# Fitting an antibody to a restriction endonuclease PLD domain

An arginine stands out on the strands of this site, with acidic neighbors nearby and a patch of aromatic and aliphatic side chains alongside. It belongs to our target, a restriction endonuclease PLD domain-containing protein from Lactobacillaceae.

Here is the target: MFSLILQSAKENDILFHIPIKAPKYANRFSTDRKDFTSSNINVCYGNGRKGKNGKVTPRNWFETQITVSVDITREPNYPKDKPFFLVTDDGYMFEAHTTAQNNKQLTAYGNDRIFGRWIKGRLVASGLLKPFDNKDGDPDRLGMVTEEMLKQSHMTTLELHKTNEKRLGKVFKRNEKNRLDKKQWTEEPLDVWTIHFCD

And here is the antibody Fv we start from: VH: EVQLVESGGGLVQPGGSLRLSCAASGFTFDDYRIHWVRQAPGKGLEWVAYIRAGSGTTYYADSVKGRFTISADTSKNTAYLQMNSLRAEDTAVYYCARPPDDEGGFSAYDDVFAYWGQGTLVTVSS VL: DIQMTQSPSSLSASVGDRVTITCRASQSVDLLLAWYQQKPGKAPKLLIYSAIRLQSGVPSRFSGSRSGTDFTLTISSLQPEDFATYYCQQYFSEPLTFGQGTKVEIK

The two are predicted to dock like this:
């Protein structure tokens, strides 16, 4: 039984490896977009959000959008259109979706902080990363995720594996501005994927 | 304070019907699945059914499909289990149960039971 | 349906003993497994969820682990209040299923 279960999992491999892009420590103040100091896992160091009164508020430190290469997102089995569940290697489960042009942003569905709580929470627990509320409290950028941290923790790549299971999950309706309306939802069968870190 | 209180248990003859109630308080009723779990005397736990009132979504164990109907009245924060065509093997303590509180957006624990009522006994006997 | 097989069905132990209870799933449930404690005449109490995570308010002497489809509940030093029946439960897919239970008794 145990060997048959392992063999079946290997044979049903719809599987993606997604590198996590982060700067070298030496480049943590770089303004070059290729260094990912204000995007991807570090999007919280990017531009804040303008409120109704014109005030710009900084993004929450846990906010995370995993940037995925179009070489991956164009694959026919890459998840798109509907949300899906991610089951983590440490027993968490949350809904995710792919967004933006060419589905290049992998993010949590309905709460853009969940991915960051998982990834950054693990780095904090290992002693590699200092937590912050937002960039305003972090002038030295000690809360920025770096390539060195990911390498040391063996967290350089996300492995997504599609299971054969479905679970009922929330699907939010869109309002007239095509934004998710978190007050109006249905429950629909959603695909279940596992996700874990690897090198 | 989360509370779940079952009622409506009793003695019923085979082929009879009974309606159980699960009165809920201390949380947003529509957001959580409410489960029924039963336990025959001296036996283990058996999951029966769930409902999420906000969506109307229901699911039933095979042993009760076609005989039991789960429903909810959101104005009363109450879930119901209508049990028809009762059999001796339906004799059990019936618990209602609710998932854990949301852990900051980790919403996948809809089917783990952190809160339980006290149970109500259903006896199906001639 | 996913079947959960618990062992042993019962055990006798003394206060201070290390107690291990196992649960095997008939197929993969990933980490989506919970452990419950039930005392006579009472509703079950959640101890462990996600196979390894301790529910709030549960003493640290309780722990869970997983190896493939085999799951283990461990009580590192049994206390008088730990004499109870323990159940595992998978929540990977419907229908939700429990193990048959393990009764822990005073030796």
């Amino acid at each position: 039984m145990f060997s048959l279960i392992l063999q079946s999992a290997k044979e049903n491999d719809i599987l993606f490896h997604i590198p996590i892009k982060a700067p070298k420590y030496a480049n943590r103040f770089s303004t070059d977009r290729k260094d990912f100091t204000s995007s991807n896992i570090n999007v919280c160091y990017g531009n804040g959000r303008k409120g109704k009164n014109g005030k710009v508020t900084p993004r929450n430190w846990f906010e995370t959008q995993i940037t995925v290469s179009v070489d991956i997102t164009r694959e026919p089995n890459y998840p798109k259109d509907k949300p899906f569940f991610l089951v983590t290697d440490d027993g968490y489960m949350f809904e995710a979706h792919t967004t933006a042009q060419n589905n290049k942003q992998l993010t949590a569905y309905g709460n853009d902080r969940i991915f960051g709580r998982w990834i950054k929470g693990r780095l904090v627990a290992s002693g590699l990363l200092k937590p912050f509320d937002n960039k305003d409290g972090d002038p030295d950028r000690l809360g920025m995720v770096t390539e060195e941290m990911l390498k040391q923790s063996h967290m350089t790549t996300l492995e997504l594996h599609k299971t054969n299971e479905k679970r009922l999950g929330k699907v939010f309706k869109r309002n007239e501005k095509n934004r998710l309306d978190k007050k109006q939802w249905t429950e629909e069968p959603l695909d279940v994927w596992t996700i874990h870190f690897c090198d | 304070e989360v509370q779940l209180v079952e009622s409506g248990g009793g003695l019923v003859q085979p082929g009879g019907s009974l309606r159980l109630s699960c009165a809920a308080s201390g949380f947003t009723f529509d957001d959580y699945r409410i489960h029924w779990v039963r336990q025959a005397p001296g036996k283990g736990l058996e999951w029966v059914a769930y409902i999420r009132a906000g969506s109307g979504t229901t699911y039933y164990a095979d042993s009760v499909k076609g005989r039991f109907t789960i429903s909810a009245d959101t104005s009363k924060n109450t879930a119901y289990l209508q049990m028809n065509s009762l059999r001796a093997e339906d004799t059990a303590v019936y618990y209602c149960a609710r998932p854990p509180d949301d852990e900051g957006g980790f919403s996948a624990y809809d089917d783990v039971f952190a809160y339980w009522g006290q149970g109500t006994l259903v006896t199906v006997s001639s | 349906d996913i079947q959960m097989t618990q062992s042993p069905s019962s055990l006798s132990a003394s206060v201070g003993d290390r107690v291990t209870i196992t649960c095997r799933a008939s197929q993969s449930v990933d980490l989506l497994l919970a452990w419950y404690q039930q005392k006579p005449g009472k509703a079950p109490k959640l101890l462990i969820y996600s196979a390894i995570r301790l529910q709030s308010g549960v003493p640290s002497r309780f722990s869970g682990s997983r190896s493939g489809t085999d799951f283990t509940l461990t009580i590192s030093s049994l206390q008088p209040e730990d004499f109870a029946t323990y159940y595992c439960q998978q929540y990977f897919s419907e229908p939700l299923t429990f193990g048959q239970g393990t009764k822990v008794e005073i030796k």

Numbering runs sequentially along each chain, not by an antibody scheme. Every structure is computed, and every verdict on binding is a prediction from a modeled interface rather than a measurement.

That arginine is target Arg167, and at the start it forms a salt bridge with heavy-chain Asp111. Heavy-chain Phe106 lies against target Tyr92, Phe94 and Ile114, while the light chain covers the target's turn around Asp90. We compare each variant with the parent sequence, meaning the best design so far.

## 1. Heavy-chain D110N + light-chain D30F + light-chain E94S

Together, these mutations are predicted to strengthen binding, and all are carried forward. In CDR-H3, Asn110 removes a negative charge near target Glu187. In CDR-L1, Phe30 rests on target Glu11, Thr163 and Thr194, where aspartate only skimmed the surface. Light-chain Ser94 just grazes target Arg167. Less repulsion and more burial are both plausible reasons, but we cannot divide the credit.

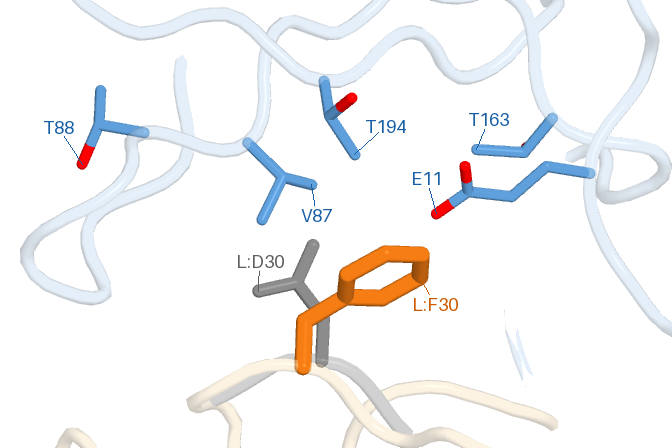
Light-chain D30F, with the old side chain gray, the new one orange, and target residues including Val87, Thr163 and Thr194 blue. In every panel, a dashed line is a polar contact in that particular model; the discussion ignores those that don't recur across predictions.

## 2. Heavy-chain S55G

S55G ranks higher and joins the parent sequence. The CDR-H2 serine leaned on target Trp185, whereas glycine makes no lasting contact. Elsewhere, heavy-chain Tyr109 gains target Phe94. Glycine may let the loop settle more comfortably, though the local contacts do not explain the gain.

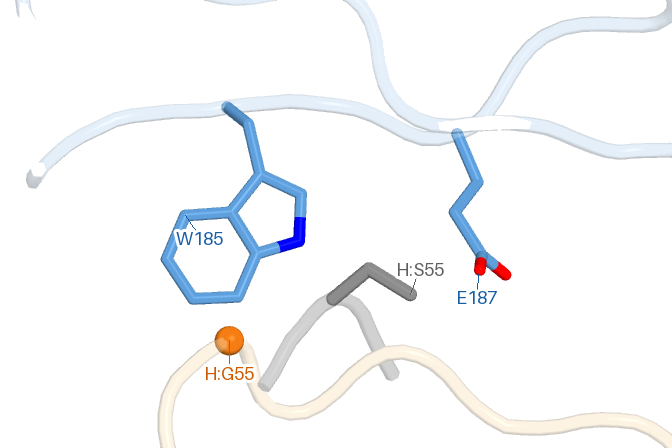
Heavy-chain S55G beside target Trp185 and Glu187.

## 3. Heavy-chain G55N + heavy-chain T57V + light-chain F30V

This variant is a far poorer predicted binder, so the parent sequence stays. Heavy-chain Asn55 and Val57 pick up target Trp185 and Glu187, respectively. Light-chain Val30 keeps target Val87 but loses Thr163 and Thr194. That shorter reach may hurt, as may a greasy valine against a carboxylate.

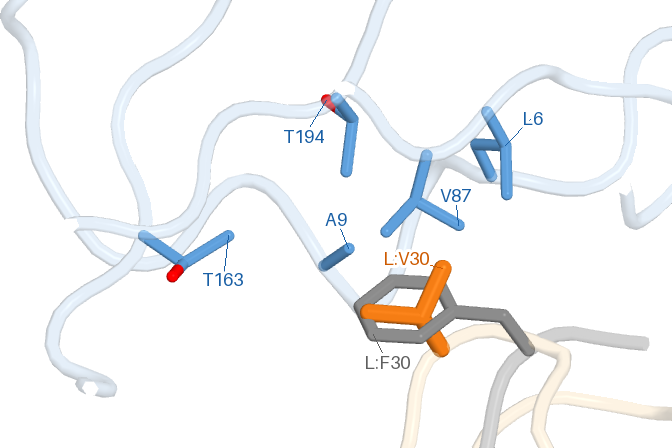
Light-chain F30V near target Val87, Thr163 and Thr194.

## 4. Heavy-chain R33A + heavy-chain Y50Q

The pair leaves predicted binding essentially unchanged and is not kept. Neither position holds a steady contact with the target before or after, which probably explains why such large side chains can go at little cost in this pose.

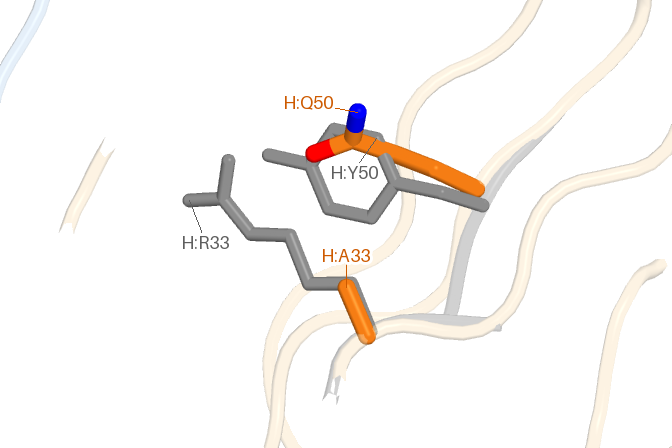
Heavy-chain R33A + Y50Q, with the old binder laid onto the new pose and no target residue near enough to draw.

## 5. Light-chain P95K

With P95K, the antibody is predicted to bind more tightly, and we have a new parent sequence. Neither proline nor lysine engages the target consistently. Next door, however, light-chain Ser94 now hydrogen-bonds to target Arg167, and heavy-chain Tyr109 reaches target Arg167 and the Lys170 backbone while leaving Phe94. The effect looks indirect, perhaps from freeing the CDR-L3 backbone.

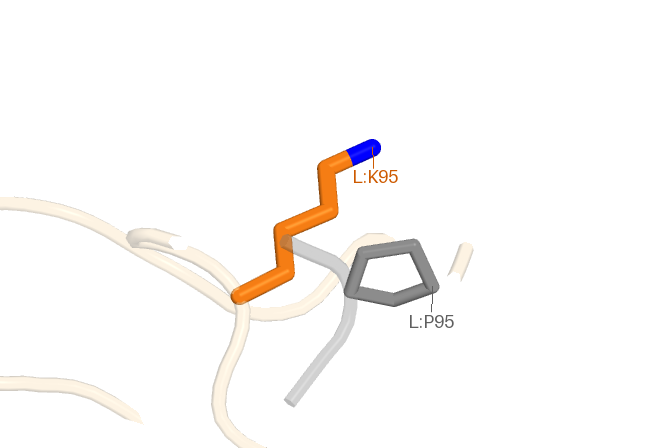
Light-chain P95K, with no target residue close enough to show.

## 6. Heavy-chain F106A

F106A is predicted to weaken binding and is dropped. The CDR-H3 phenylalanine nestles among target Tyr92, Phe94, Ile114 and Trp118, where strand meets helix. Alanine retains only Tyr92 and Trp118, and its methyl group presumably leaves this hydrophobic patch underfilled.

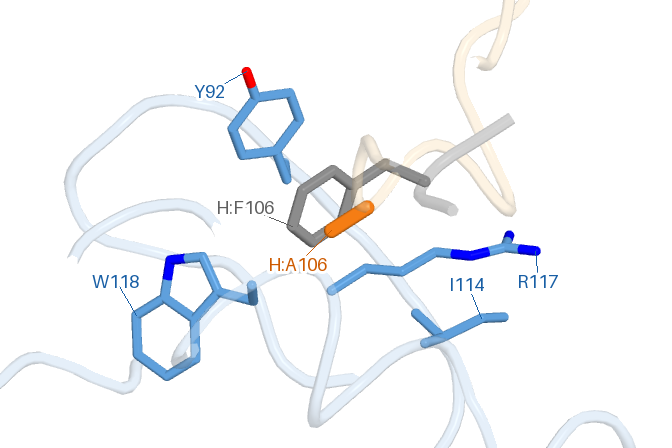
Heavy-chain F106A among target Tyr92, Ile114, Arg117 and Trp118, with the old binder laid onto the new pose.

## 7. Light-chain L32V

L32V ranks lower, so leucine stays. That CDR-L1 leucine presses against target Met93, while valine only brushes Met93 and Val87. Both side chains are hydrophobic, which suggests that reach matters here.

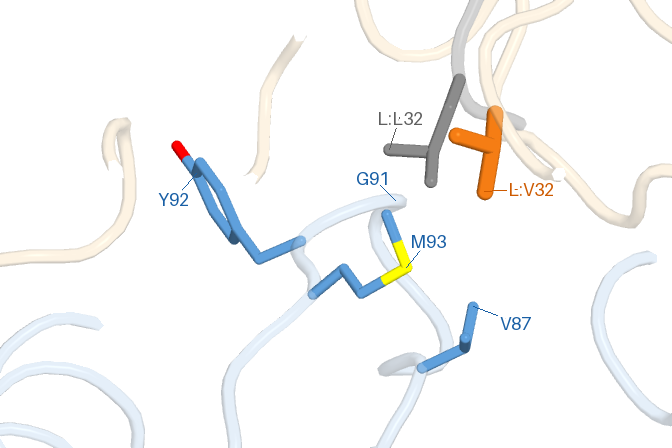
Light-chain L32V facing target Val87 and Met93.

## 8. Light-chain R53L

The R53L variant is predicted to bind much more weakly and is set aside. In CDR-L2, arginine gives target Asp90 both a salt bridge and a hydrogen bond to its backbone, while lying along target Tyr92. Leucine preserves only the Tyr92 contact. The likely lesson is that this acidic turn needs a polar, positive partner.

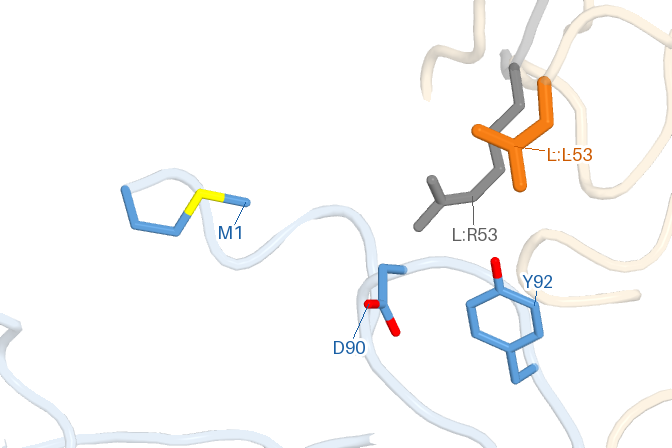
Light-chain R53L next to target Asp90 and Tyr92.

## 9. Light-chain L32Y + light-chain S94E

This combination ranks far lower and is discarded. In the parent sequence, light-chain Leu32 meets target Met93, and light-chain Ser94 hydrogen-bonds to target Arg167. The variant has no reliable modeled placement, so we cannot read its contacts. Crowding by tyrosine is one guess, since the starting design accommodated the glutamate.

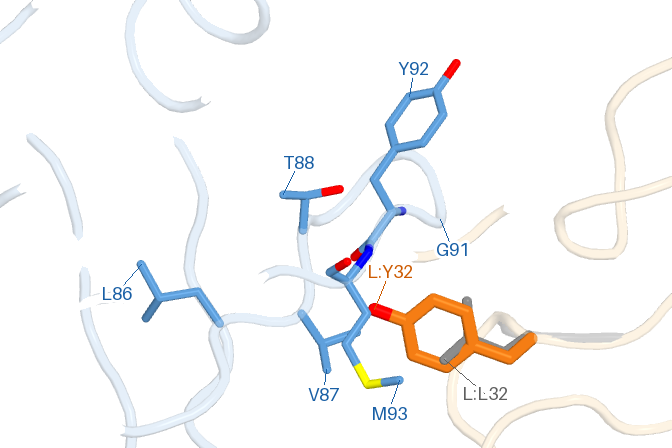
Light-chain L32Y near target Val87 and Met93, with the variant laid onto the earlier design's pose.

## 10. Heavy-chain Y59S + heavy-chain Y109R + light-chain S94G

These mutations are predicted to weaken binding greatly, and none is kept. Heavy-chain Tyr109 lay across target Phe85, Met93, Glu95 and Arg167, hydrogen-bonding to Glu95 and the Lys170 backbone. Arginine there finds no stable partner, nor does heavy-chain Ser59. The pose shifts, and light-chain Gly94 trades the bond to target Arg167 for a backbone bond to Glu165. Losing the Tyr109 ring is the leading suspect, though it is not tested alone.

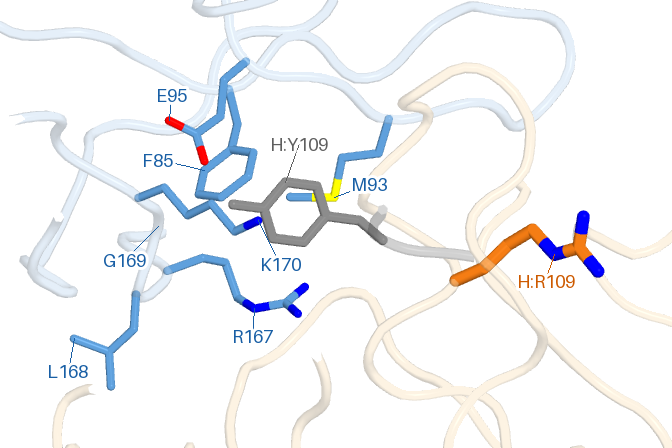
Heavy-chain Y109R with target Phe85, Met93, Glu95, Arg167 and Lys170.

## 11. Heavy-chain G105F + light-chain F92Y

Here we get a much poorer predicted binder, and the parent sequence stands. Heavy-chain Gly105 sat at the edge of target Ile114, and light-chain Phe92 against target Met93, Arg167 and Val192. Either enlargement might cause crowding, but the new pose is too uncertain to tell us.

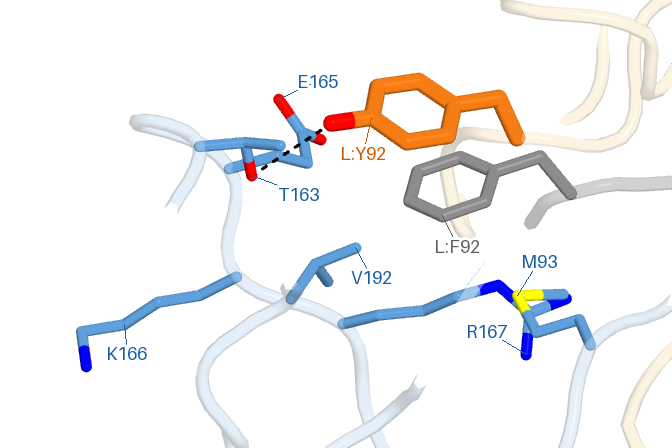
Light-chain F92Y with target Met93, Glu165, Arg167 and Val192.

## 12. Heavy-chain F106V + light-chain F30W + light-chain S93A

The variant ranks far below the parent sequence and goes no further. In a shifted pose, heavy-chain Val106 keeps target Tyr92 and adds a backbone bond to Met93, but loses Phe94, Ile114 and Trp118. Light-chain Trp30, despite its size, holds only target Val87 and Thr194, and light-chain Ala93 stays peripheral. Poorer fit at both phenylalanine sites may contribute.

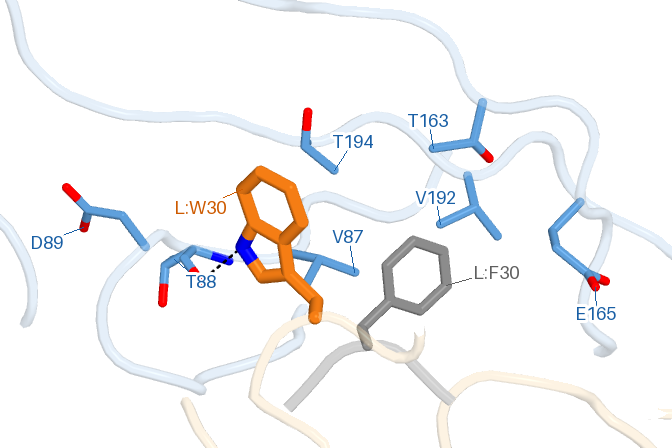
Light-chain F30W near target Val87, Thr163, Val192 and Thr194.

## 13. Light-chain S50T + light-chain I52R + light-chain Y91F

Predicted binding weakens sharply, and we keep the parent sequence. Light-chain Thr50 still touches target Gly91 but lacks serine's hydrogen bond to its backbone. Light-chain Arg52 and Phe91 make only glancing contacts, and the pose moves. Threonine's extra methyl may suit this close approach badly, although the mutations are not separated.

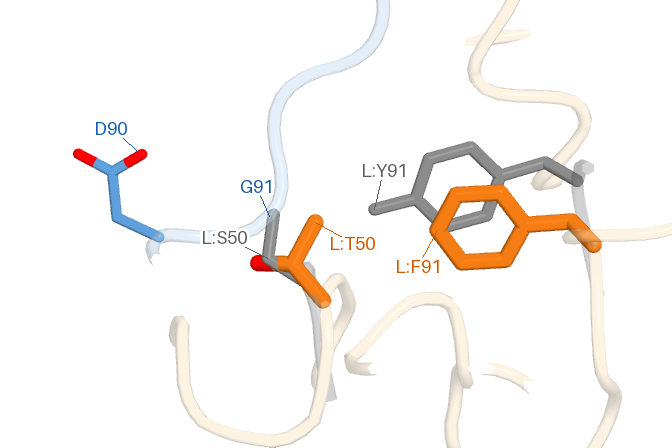
Light-chain S50T + Y91F by target Asp90 and Gly91.

## 14. Light-chain F30V

On its own, F30V gives a poorer predicted binder and is not retained. Valine holds target Val87 and Thr194 but gives up Thr163, Glu165 and Val192 as the pose shifts. This isolates the value of the phenylalanine, whose flat ring seems to span neighboring strands as valine cannot.

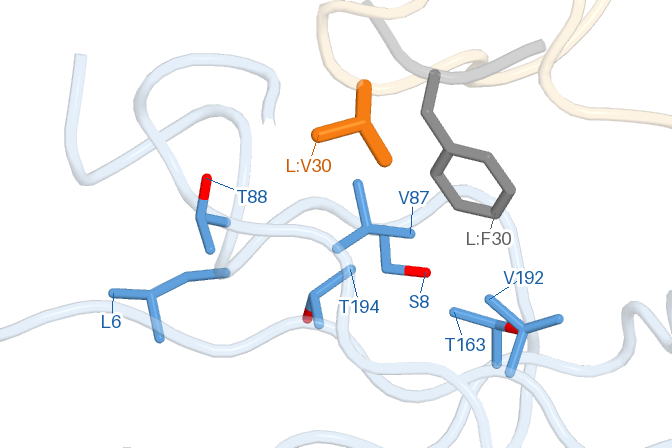
Light-chain F30V with target Val87, Thr163, Val192 and Thr194.

## 15. Light-chain F92L + light-chain S94T

This variant is predicted to bind more tightly and becomes the parent sequence. Light-chain Leu92 keeps the backbone hydrogen bond to target Arg167, but now leans on Glu165 instead of Met93, Arg167 and Val192. Light-chain Thr94 exchanges the bond to target Arg167 for contact with Leu168 and a hydrogen bond to its backbone. The pose shifts, bringing heavy-chain Arg33 and Tyr50 onto target Glu187. The gain may come from this whole rearrangement, and the mutations share the credit.

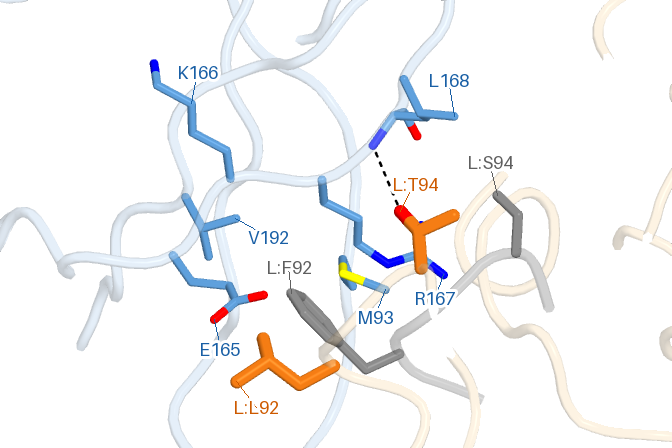
Light-chain F92L + S94T alongside target Glu165, Arg167 and Leu168.

## 16. Light-chain L92T

L92T ranks much lower, so leucine remains. The backbone bond to target Arg167 survives, but the contact with target Glu165 goes, and light-chain Thr94 lets go of target Leu168. A short, branched, polar side chain apparently cannot support this arrangement of CDR-L3.

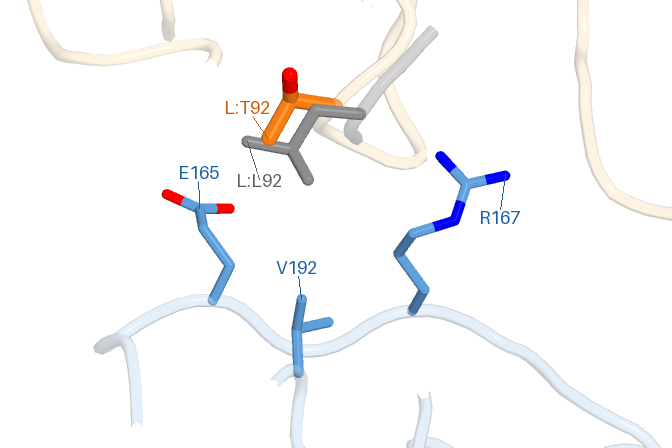
Light-chain L92T beside target Glu165, Arg167 and Val192.

## 17. Light-chain L32P

L32P is predicted to weaken binding severely and is not adopted. Proline meets target Val87 and Met93 just as leucine does, so those contacts do not explain the drop. Its constrained backbone may disturb the neighboring loop, since light-chain Leu92 loses its hydrogen bond to target Arg167.

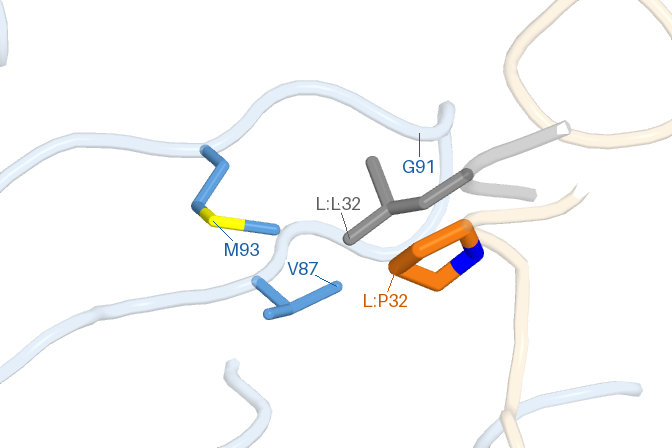
Light-chain L32P against target Val87, Gly91 and Met93.

## What this target wants

The best design is variant 15, a far better predicted binder than the start, with a confidently modeled interface. It carries heavy-chain S55G + D110N and light-chain D30F + F92L + E94T + P95K.

Its sequence is: VH: EVQLVESGGGLVQPGGSLRLSCAASGFTFDDYRIHWVRQAPGKGLEWVAYIRAGGGTTYYADSVKGRFTISADTSKNTAYLQMNSLRAEDTAVYYCARPPDDEGGFSAYNDVFAYWGQGTLVTVSS VL: DIQMTQSPSSLSASVGDRVTITCRASQSVFLLLAWYQQKPGKAPKLLIYSAIRLQSGVPSRFSGSRSGTDFTLTISSLQPEDFATYYCQQYLSTKLTFGQGTKVEIK

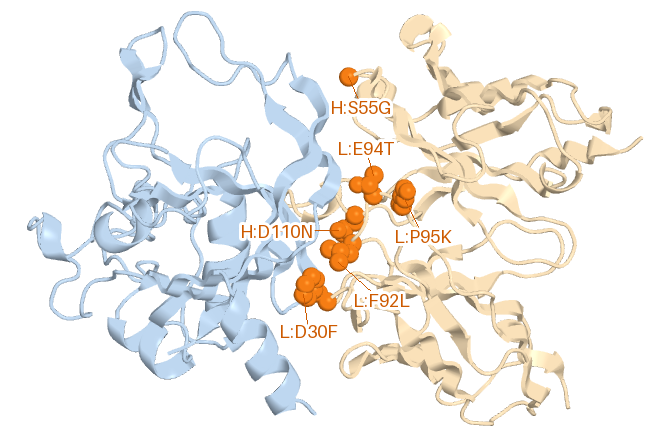
The whole final complex, with the target pale blue, the binder pale orange, and side chains that differ from the start as orange spheres.

The predictions favor aromatic rings on the target's hydrophobic surfaces: heavy-chain Phe106 between target Tyr92 and the helix, light-chain Phe30 across target Val87, Thr163 and Thr194, and probably heavy-chain Tyr109 by target Phe85 and Glu95. Target Met93 is best served by leucine at light-chain 32. The target's Asp90 turn favors light-chain Arg53 and, less certainly, the small hydrogen-bond donor light-chain Ser50.

Around target Arg167, the favored design keeps the salt bridge from heavy-chain Asp111 and pairs light-chain Leu92 with Thr94 for backbone hydrogen bonding along the target strand. Heavy-chain Gly55 and light-chain Lys95 appear to help indirectly.

The predictions argue against shrinking the phenylalanines, removing the charge at light-chain 53, and placing valine or proline at light-chain 32 or threonine at light-chain 92. More tentatively, they favor keeping acidic side chains away from target Glu187.